# Designing a nanobody against ribosomal protein eL27

The target was large ribosomal subunit protein eL27 from Candida albicans: MAKFIKSGKVAIVVRGRYAGKKVVIVKPHDEGTKSHPFPHAIVAGIERAPLKVTKKMDAKKVTKRTKVKPFVKLVNYNHLMPTRYSLDVESFKSAVTSEALEEPSQREEAKKVVKKAFEEKHQAGKNKWFFQKLHF

The starting binder was a 120-residue nanobody: QVQLVESGGGLVQAGGSLRLSCAASGFDSDDSTSGWYRQAPGKQRELVAAIIDDDDISYADFVEGRFTISRGNAKNTVYLQMNSLSVEDTAVYYCATVILDEDDEMYLYWGQGTQVTVSS

Co-folded model of the target and the binder:
Amino acid sequence: MAKFIKSGKVAIVVRGRYAGKKVVIVKPHDEGTKSHPFPHAIVAGIERAPLKVTKKMDAKKVTKRTKVKPFVKLVNYNHLMPTRYSLDVESFKSAVTSEALEEPSQREEAKKVVKKAFEEKHQAGKNKWFFQKLHF
Amino acid sequence: QVQLVESGGGLVQAGGSLRLSCAASGFDSDDSTSGWYRQAPGKQRELVAAIIDDDDISYADFVEGRFTISRGNAKNTVYLQMNSLSVEDTAVYYCATVILDEDDEMYLYWGQGTQVTVSS
């Protein structure tokens, strides 16, 4: 049914508070779970995109402008627009779980792990399209 | 200059069929992901079907085998064949396309929508 909803796949949220935001699928649940008996995914995304940087900027300014505000969330498959693009999730996959989302301190820790991973990818110039605001 | 134009909507009796078309222009369609969404009165927009490649297709659970998404020969048109329609399928149907341009900028485009009304 949802062959392109799998770990590492990038999608766009089309409904709710995070509509228009890019996310990466961390854990798909094609059959749902007991607590959420519908197809859904645990996703990690960018709530606020980092600022643009130029070649002229010094390292301190680049570091400040490349900060990322992440989010982690459970999203119904019907509220995702899948894309053909992918992002490596290995560095934060274990921190982003259904259980972590239900406990506030664990959720904040998951967001910190995601933030670090996203900032590292962005600063390395990886997956540039993911860290830019969606055009619509 | 990207444009998505839906057509094929209309009034149909329950149990009937409609074929929606989405004609796309102004971009290179080879790298796009396209889909159909719908919005019924008082409800939020929801995915119906999405297509990346002929072998990479997804349907929402409520489709239950009744609809088929496909691309035309030139890949600039996306179709939604809707069979066994019921009153619950009444909605505005929107075509959407995601592209990534050569500058690594991602775009999501929507069409204006086409009305599908299913009468009992």

Numbering runs sequentially along each chain, without an antibody scheme. The site centred on target Met81, Pro82, Thr83, Arg84 and Tyr85. The binder's CDR1 and CDR2 loops met this stretch, with CDR2 also reaching target Phe4. CDR3 extended to target Trp129 and the Leu134–Phe136 tail, while the framework touched target Arg15 and Asn78.

All structures and binding outcomes here were computed, and none was checked by experiment.

## 1. p.Thr33Asp

The p.Thr33Asp variant's predicted affinity for the target increased greatly. In CDR1, Thr33 had rested against target Met81 and Thr83 and hydrogen-bonded to the backbone of target Arg84. Aspartate kept that bond and added a salt bridge to the same arginine. Pairing a short acidic side chain with this positive charge probably explained the gain. This became the working design.

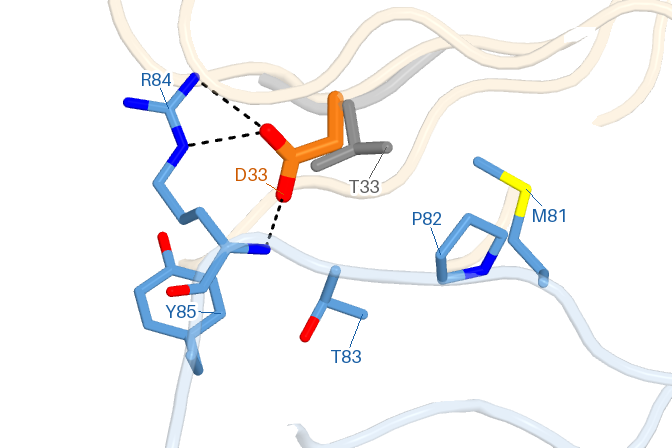
The p.Thr33Asp edit, with the old side chain gray, the new one orange and target Met81 through Tyr85 blue. Dashes in these pictures mark polar contacts in a single prediction; some don't hold up in repeat predictions, and the text doesn't count them.

## 2. p.Ser32Ala + p.Ser58Thr + p.Glu105Lys

Grafting these edits onto the working design improved its modelled grip. Locally, little explained why: Ala32 kept a backbone hydrogen bond to target Arg84, while Thr58 and Lys105 lacked their predecessors' hydrogen bonds to target Phe4 and His135. Elsewhere, binder Leu108 and Trp110 settled against target Met81, and this nonpolar packing may have helped. No edit could be credited alone, and all three were carried forward.

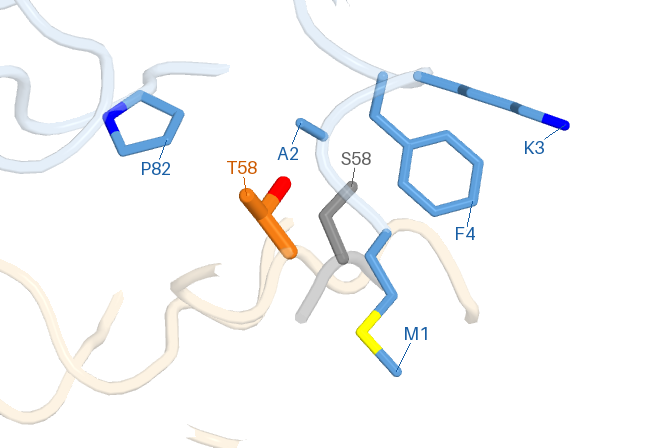
The p.Ser58Thr edit with target Met1 through Phe4 and Pro82.

## 3. p.Asp33Gln + p.Leu100Ile + p.Met106Tyr + p.Tyr109Val

With these edits, the predicted association seemed to deteriorate sharply, and they were dropped. No reliable binding pose emerged, so only the old contacts offered clues. Glutamine removed the charge that had paired with target Arg84. In CDR3, Met106 had nestled among target Lys22, Tyr85, Trp129 and Leu134, with binder Leu100 sharing the aromatic pair. A rigid ring and a differently branched neighbour may have fitted there poorly.

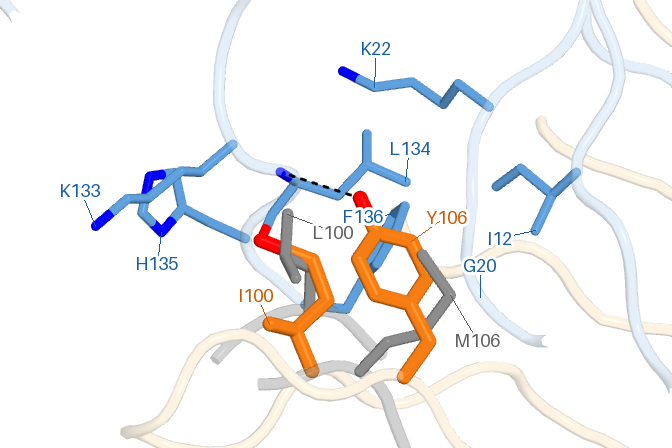
The p.Met106Tyr + p.Leu100Ile edits, with the old binder laid onto the new pose, near target Ile12, Lys22 and Lys133 through Phe136.

## 4. p.Asp33Glu + p.Asp53Asn + p.Leu108Asn

Following these edits, the binder was predicted to bind far more weakly, and the working design stayed unchanged. The variant could not be placed with confidence. Binder Asp33 and Asp53 had both touched target Arg84; one was now longer and the other neutral. Binder Leu108 had covered target Met81, Leu134 and Phe136, a hydrophobic patch probably ill suited to polar asparagine.

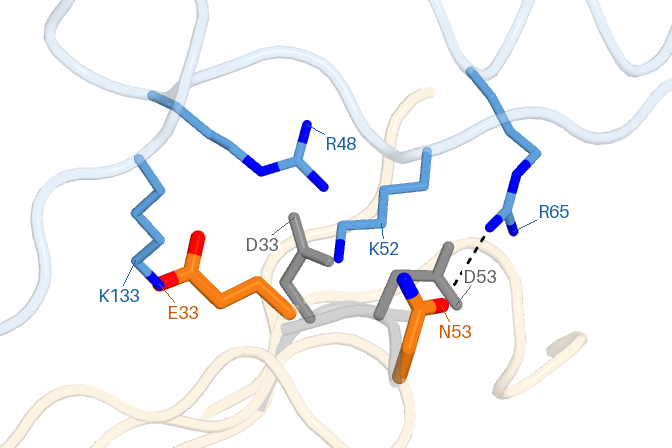
The p.Asp33Glu + p.Asp53Asn edits, with the old binder laid onto the new pose, near target Arg48, Lys52, Arg65 and Lys133.

## 5. p.Asp53Gly

The p.Asp53Gly variant's computed affinity was essentially maintained. Removing this CDR2 side chain left only a glancing contact with target Arg84, while binder Tyr37 and Ile57 gained hydrogen bonds to the target backbone. Asp53 therefore appeared dispensable, perhaps because binder Asp33 already paired with the arginine. The edit was not kept.

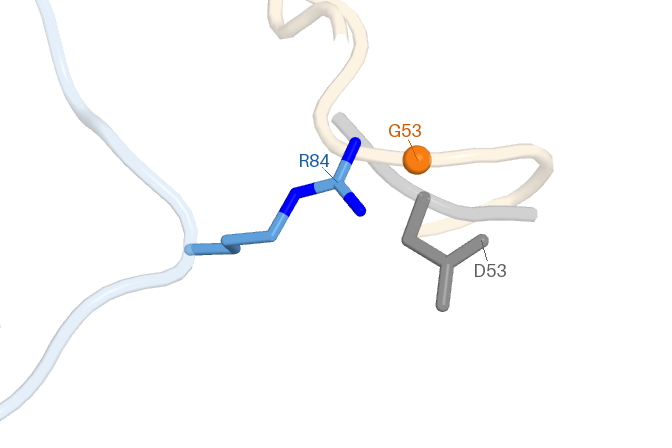
The p.Asp53Gly edit beside target Arg84.

## 6. p.Asp33Ser + p.Thr58Val + p.Met106Phe + p.Tyr107His

Grafting this set onto the working design greatly loosened its predicted grip, and the set was discarded. The resulting pose was too uncertain to interpret. Serine could not replace the salt bridge from binder Asp33 to target Arg84, and phenylalanine lacked the flexibility of binder Met106. As in design 3, both positions changed together, so their effects could not be separated.

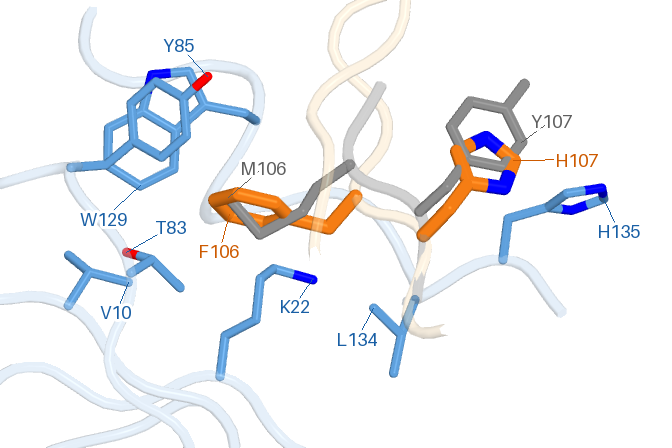
The p.Met106Phe + p.Tyr107His edits with target Lys22, Tyr85, Trp129, Leu134 and His135.

## 7. p.Ile52Leu + p.Asp53Gly + p.Lys105Glu

With these edits, the modelled association seemed to hold. Binder residue 52 stayed against target Pro82 and Thr83 but traded target Arg84 for Phe4, a reasonable partner for leucine. Gly53 hardly reached the arginine, and Glu105 restored a hydrogen bond to target His135. The exchanges brought no clear net benefit and were not adopted.

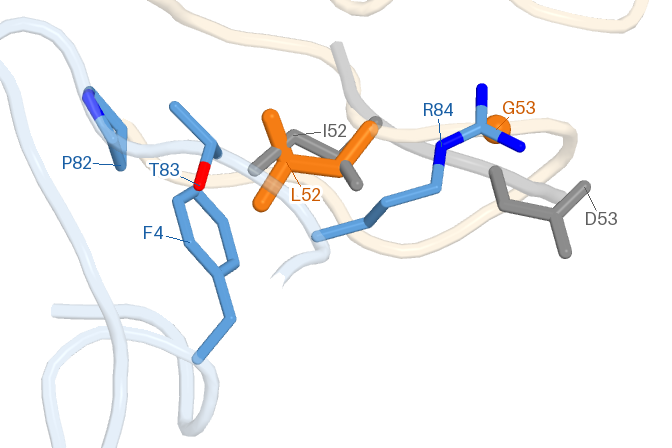
The p.Ile52Leu + p.Asp53Gly edits with target Phe4, Pro82, Thr83 and Arg84.

## 8. p.Tyr59Leu

Following p.Tyr59Leu, the binder was expected to bind about as strongly as before. The CDR2 tyrosine had leaned on target Met1, whereas leucine met it through a hydrogen bond between backbones. Such a bond needs no particular side chain, and the ring seemed to matter little. The working design retained Tyr59.

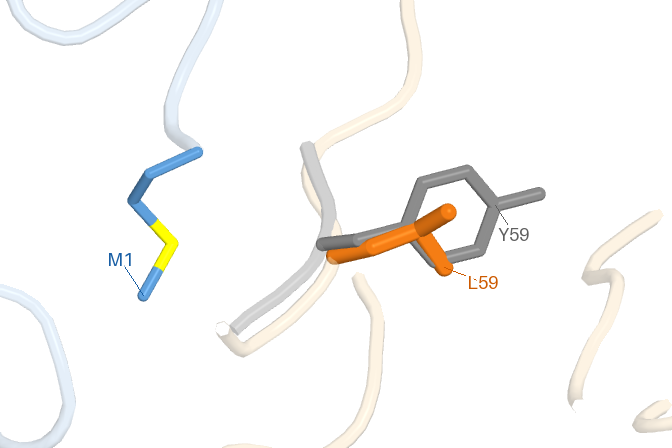
The p.Tyr59Leu edit beside target Met1.

## 9. p.Asp31Thr + p.Thr58Ile + p.Lys105Glu

This variant's predicted affinity was roughly maintained. Binder residue 31 only grazed target Arg84 and Tyr85 in either form. The more hydrophobic Ile58 reached target Ala2, Phe4, Ile5 and Tyr77, and Glu105 bonded to target His135. However, binder Leu108 and Trp110 lost their packing against target Met81, possibly offsetting those gains. The edits were set aside.

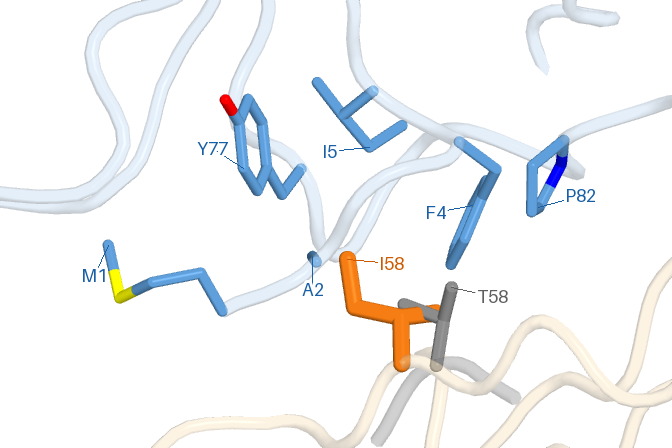
The p.Thr58Ile edit with target Ala2, Phe4, Ile5 and Tyr77.

## 10. p.Ser34Ile + p.Ile52Leu + p.Asp55Gly + p.Asp56Glu

Grafting these edits onto the working design slightly improved its computed grip. Leu52 and the longer Glu56 both lay against target Phe4, while binder positions 34 and 55 made no lasting target contact before or after. In the framework, Glu46 gained a salt bridge to target Arg15. Either that pairing or better coverage of the phenyl ring could have supplied the small gain. All four edits entered the working design.

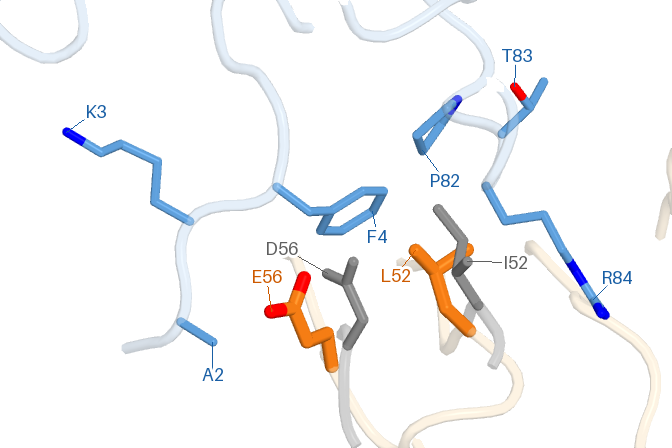
The p.Ile52Leu + p.Asp56Glu edits with target Lys3, Phe4 and Pro82 through Arg84.

## 11. p.Asp53Gly + p.Thr58Ile + p.Lys105Glu

With this combination, the predicted association seemed to hold. Glycine removed the salt bridge that binder Asp53 had by now formed with target Arg84, but binder Asp31 gained one, suggesting that nearby acids could substitute. Ile58 shifted from target Phe4 to Pro82, and Glu105 again bonded to target His135. Nothing was carried forward.

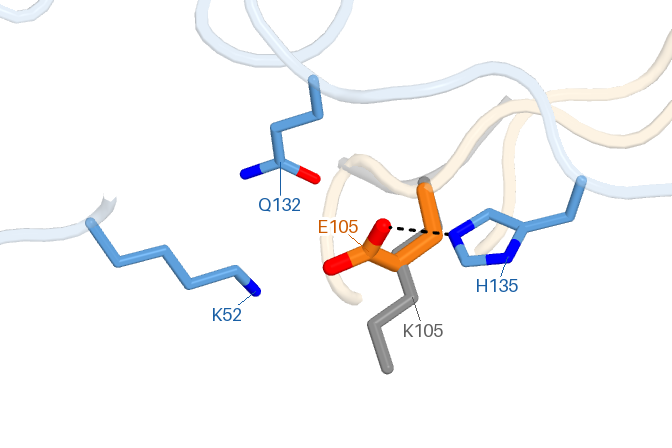
The p.Lys105Glu edit with target Lys52, Gln132 and His135.

## 12. p.Ala32Gln + p.Ala50Tyr + p.Ile57Leu + p.Leu108Phe

Following these edits, modelled binding was much weaker, and the design was rejected. The edited residues' contacts did not explain the drop: Tyr50 still met target Pro82, Phe108 kept leucine's partners, and positions 32 and 57 remained marginal. Elsewhere, binder Asp33 lost packing against target Arg84, and binder Glu46 lost its salt bridge to target Arg15. Added bulk may have shifted the interface.

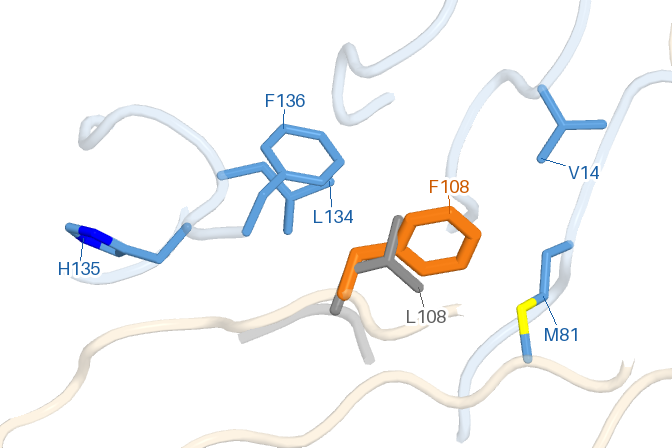
The p.Leu108Phe edit with target Val14, Met81 and Leu134 through Phe136.

## 13. p.Asp33Glu + p.Leu52Val + p.Lys105His + p.Tyr107Leu

This variant's predicted affinity decreased steeply, so it was not kept. Glu33 touched target Arg84 without forming a salt bridge, and binder Asp53 switched its bridge from that arginine to target Lys9. Val52 still met target Phe4, and His105 and Leu107 still met target His135. Disrupted charge pairing was thus a plausible cause, suggesting that length mattered at binder position 33, although that edit was not isolated.

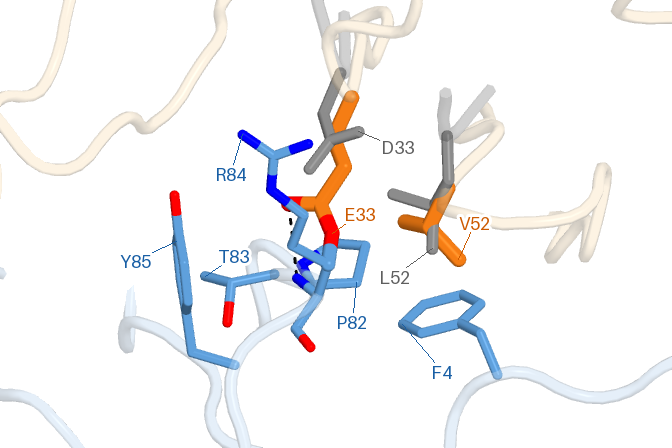
The p.Asp33Glu + p.Leu52Val edits with target Phe4 and Pro82 through Tyr85.

## 14. p.Ala96Asn + p.Ile99Tyr + p.Asp104Asn

Grafting these CDR3 edits onto the working design left its expected grip about the same. Asn96 reached target Met81, while Tyr99, like isoleucine, merely brushed target Tyr85. Asn104 gave up hydrogen bonds to the backbone of target Lys128 and Trp129, so those bonds were apparently either minor or compensated. The edits were left out.

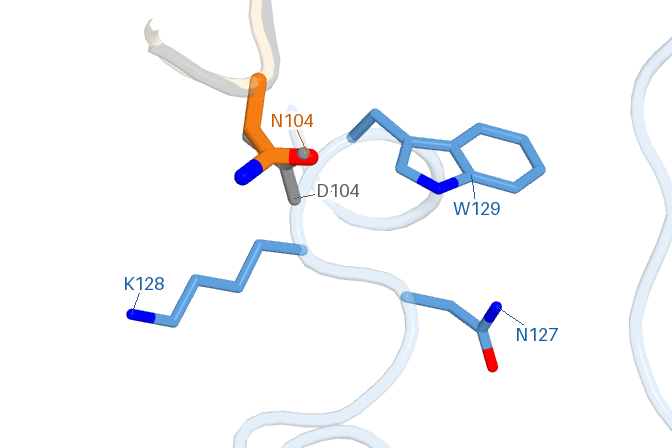
The p.Asp104Asn edit with target Asn127, Lys128 and Trp129.

## 15. p.Asp31Asn + p.Asp53Gly + p.Ile57Thr

With these edits, the computed association seemed to hold steady. Asn31 preserved a hydrogen bond from its backbone to target Arg84, and Thr57 lost only a faint contact with target Phe4. Gly53 left the interface altogether, again suggesting that its salt bridge was optional. The working design remained as it was.

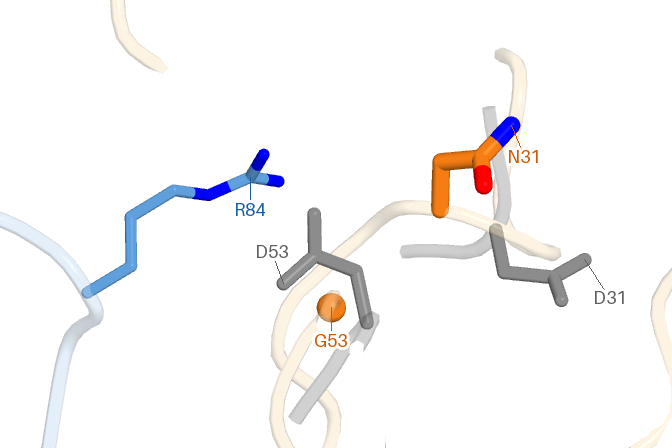
The p.Asp31Asn + p.Asp53Gly edits beside target Arg84.

## 16. p.Asp53Gly + p.Lys105Ser + p.Tyr107His

Following these edits, the binder was predicted to bind about as strongly as before. Gly53 again gave up the bridge to target Arg84. Ser105 exchanged contact with target His135 for a hydrogen bond to target Gln132, while His107 lay against target His135 as tyrosine had. These positions appeared tolerant, but the edits were not retained.

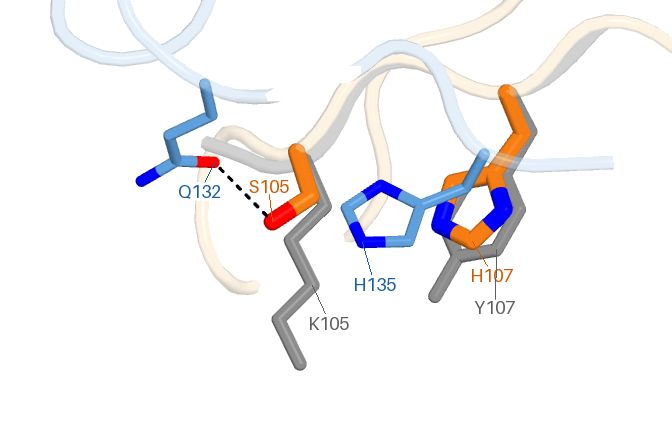
The p.Tyr107His + p.Lys105Ser edits with target Gln132 and His135.

## What the predictions favored

Design 10, which also carried the edits of designs 1 and 2, was the best overall, with a confidently modelled interface and far better predicted binding than the start.

Its sequence was: QVQLVESGGGLVQAGGSLRLSCAASGFDSDDADIGWYRQAPGKQRELVAAILDDGEITYADFVEGRFTISRGNAKNTVYLQMNSLSVEDTAVYYCATVILDEDDKMYLYWGQGTQVTVSS

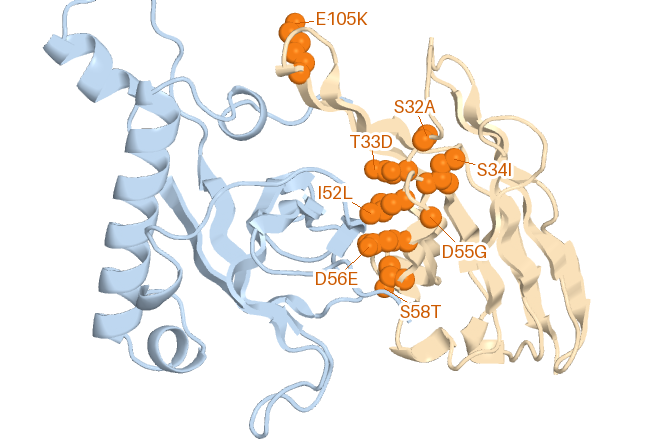
The final complex, with the target pale blue, the binder pale orange and side chains that differ from the start as orange spheres.

Above all, the predictions favored a short acid, aspartate, at binder position 33 to pair with target Arg84. They also favored keeping the nonpolar face of CDR3: Leu100 and Met106 against target Tyr85 and Trp129, and Leu108 against target Met81, Leu134 and Phe136, with backbone hydrogen bonds to target His135. An aliphatic residue at binder position 52, a small Ala50 over target Pro82, and framework contacts with target Arg15 and Asn78 rounded out the interface. Binder positions 31, 53, 59 and 105 accepted varied chemistry.

The combinations to avoid were those that replaced binder Asp33, even with glutamate, put aromatic rings at binder positions 50, 106 or 108, or made position 108 polar. Each of these warnings came from several edits made together, so the individual costs remained uncertain.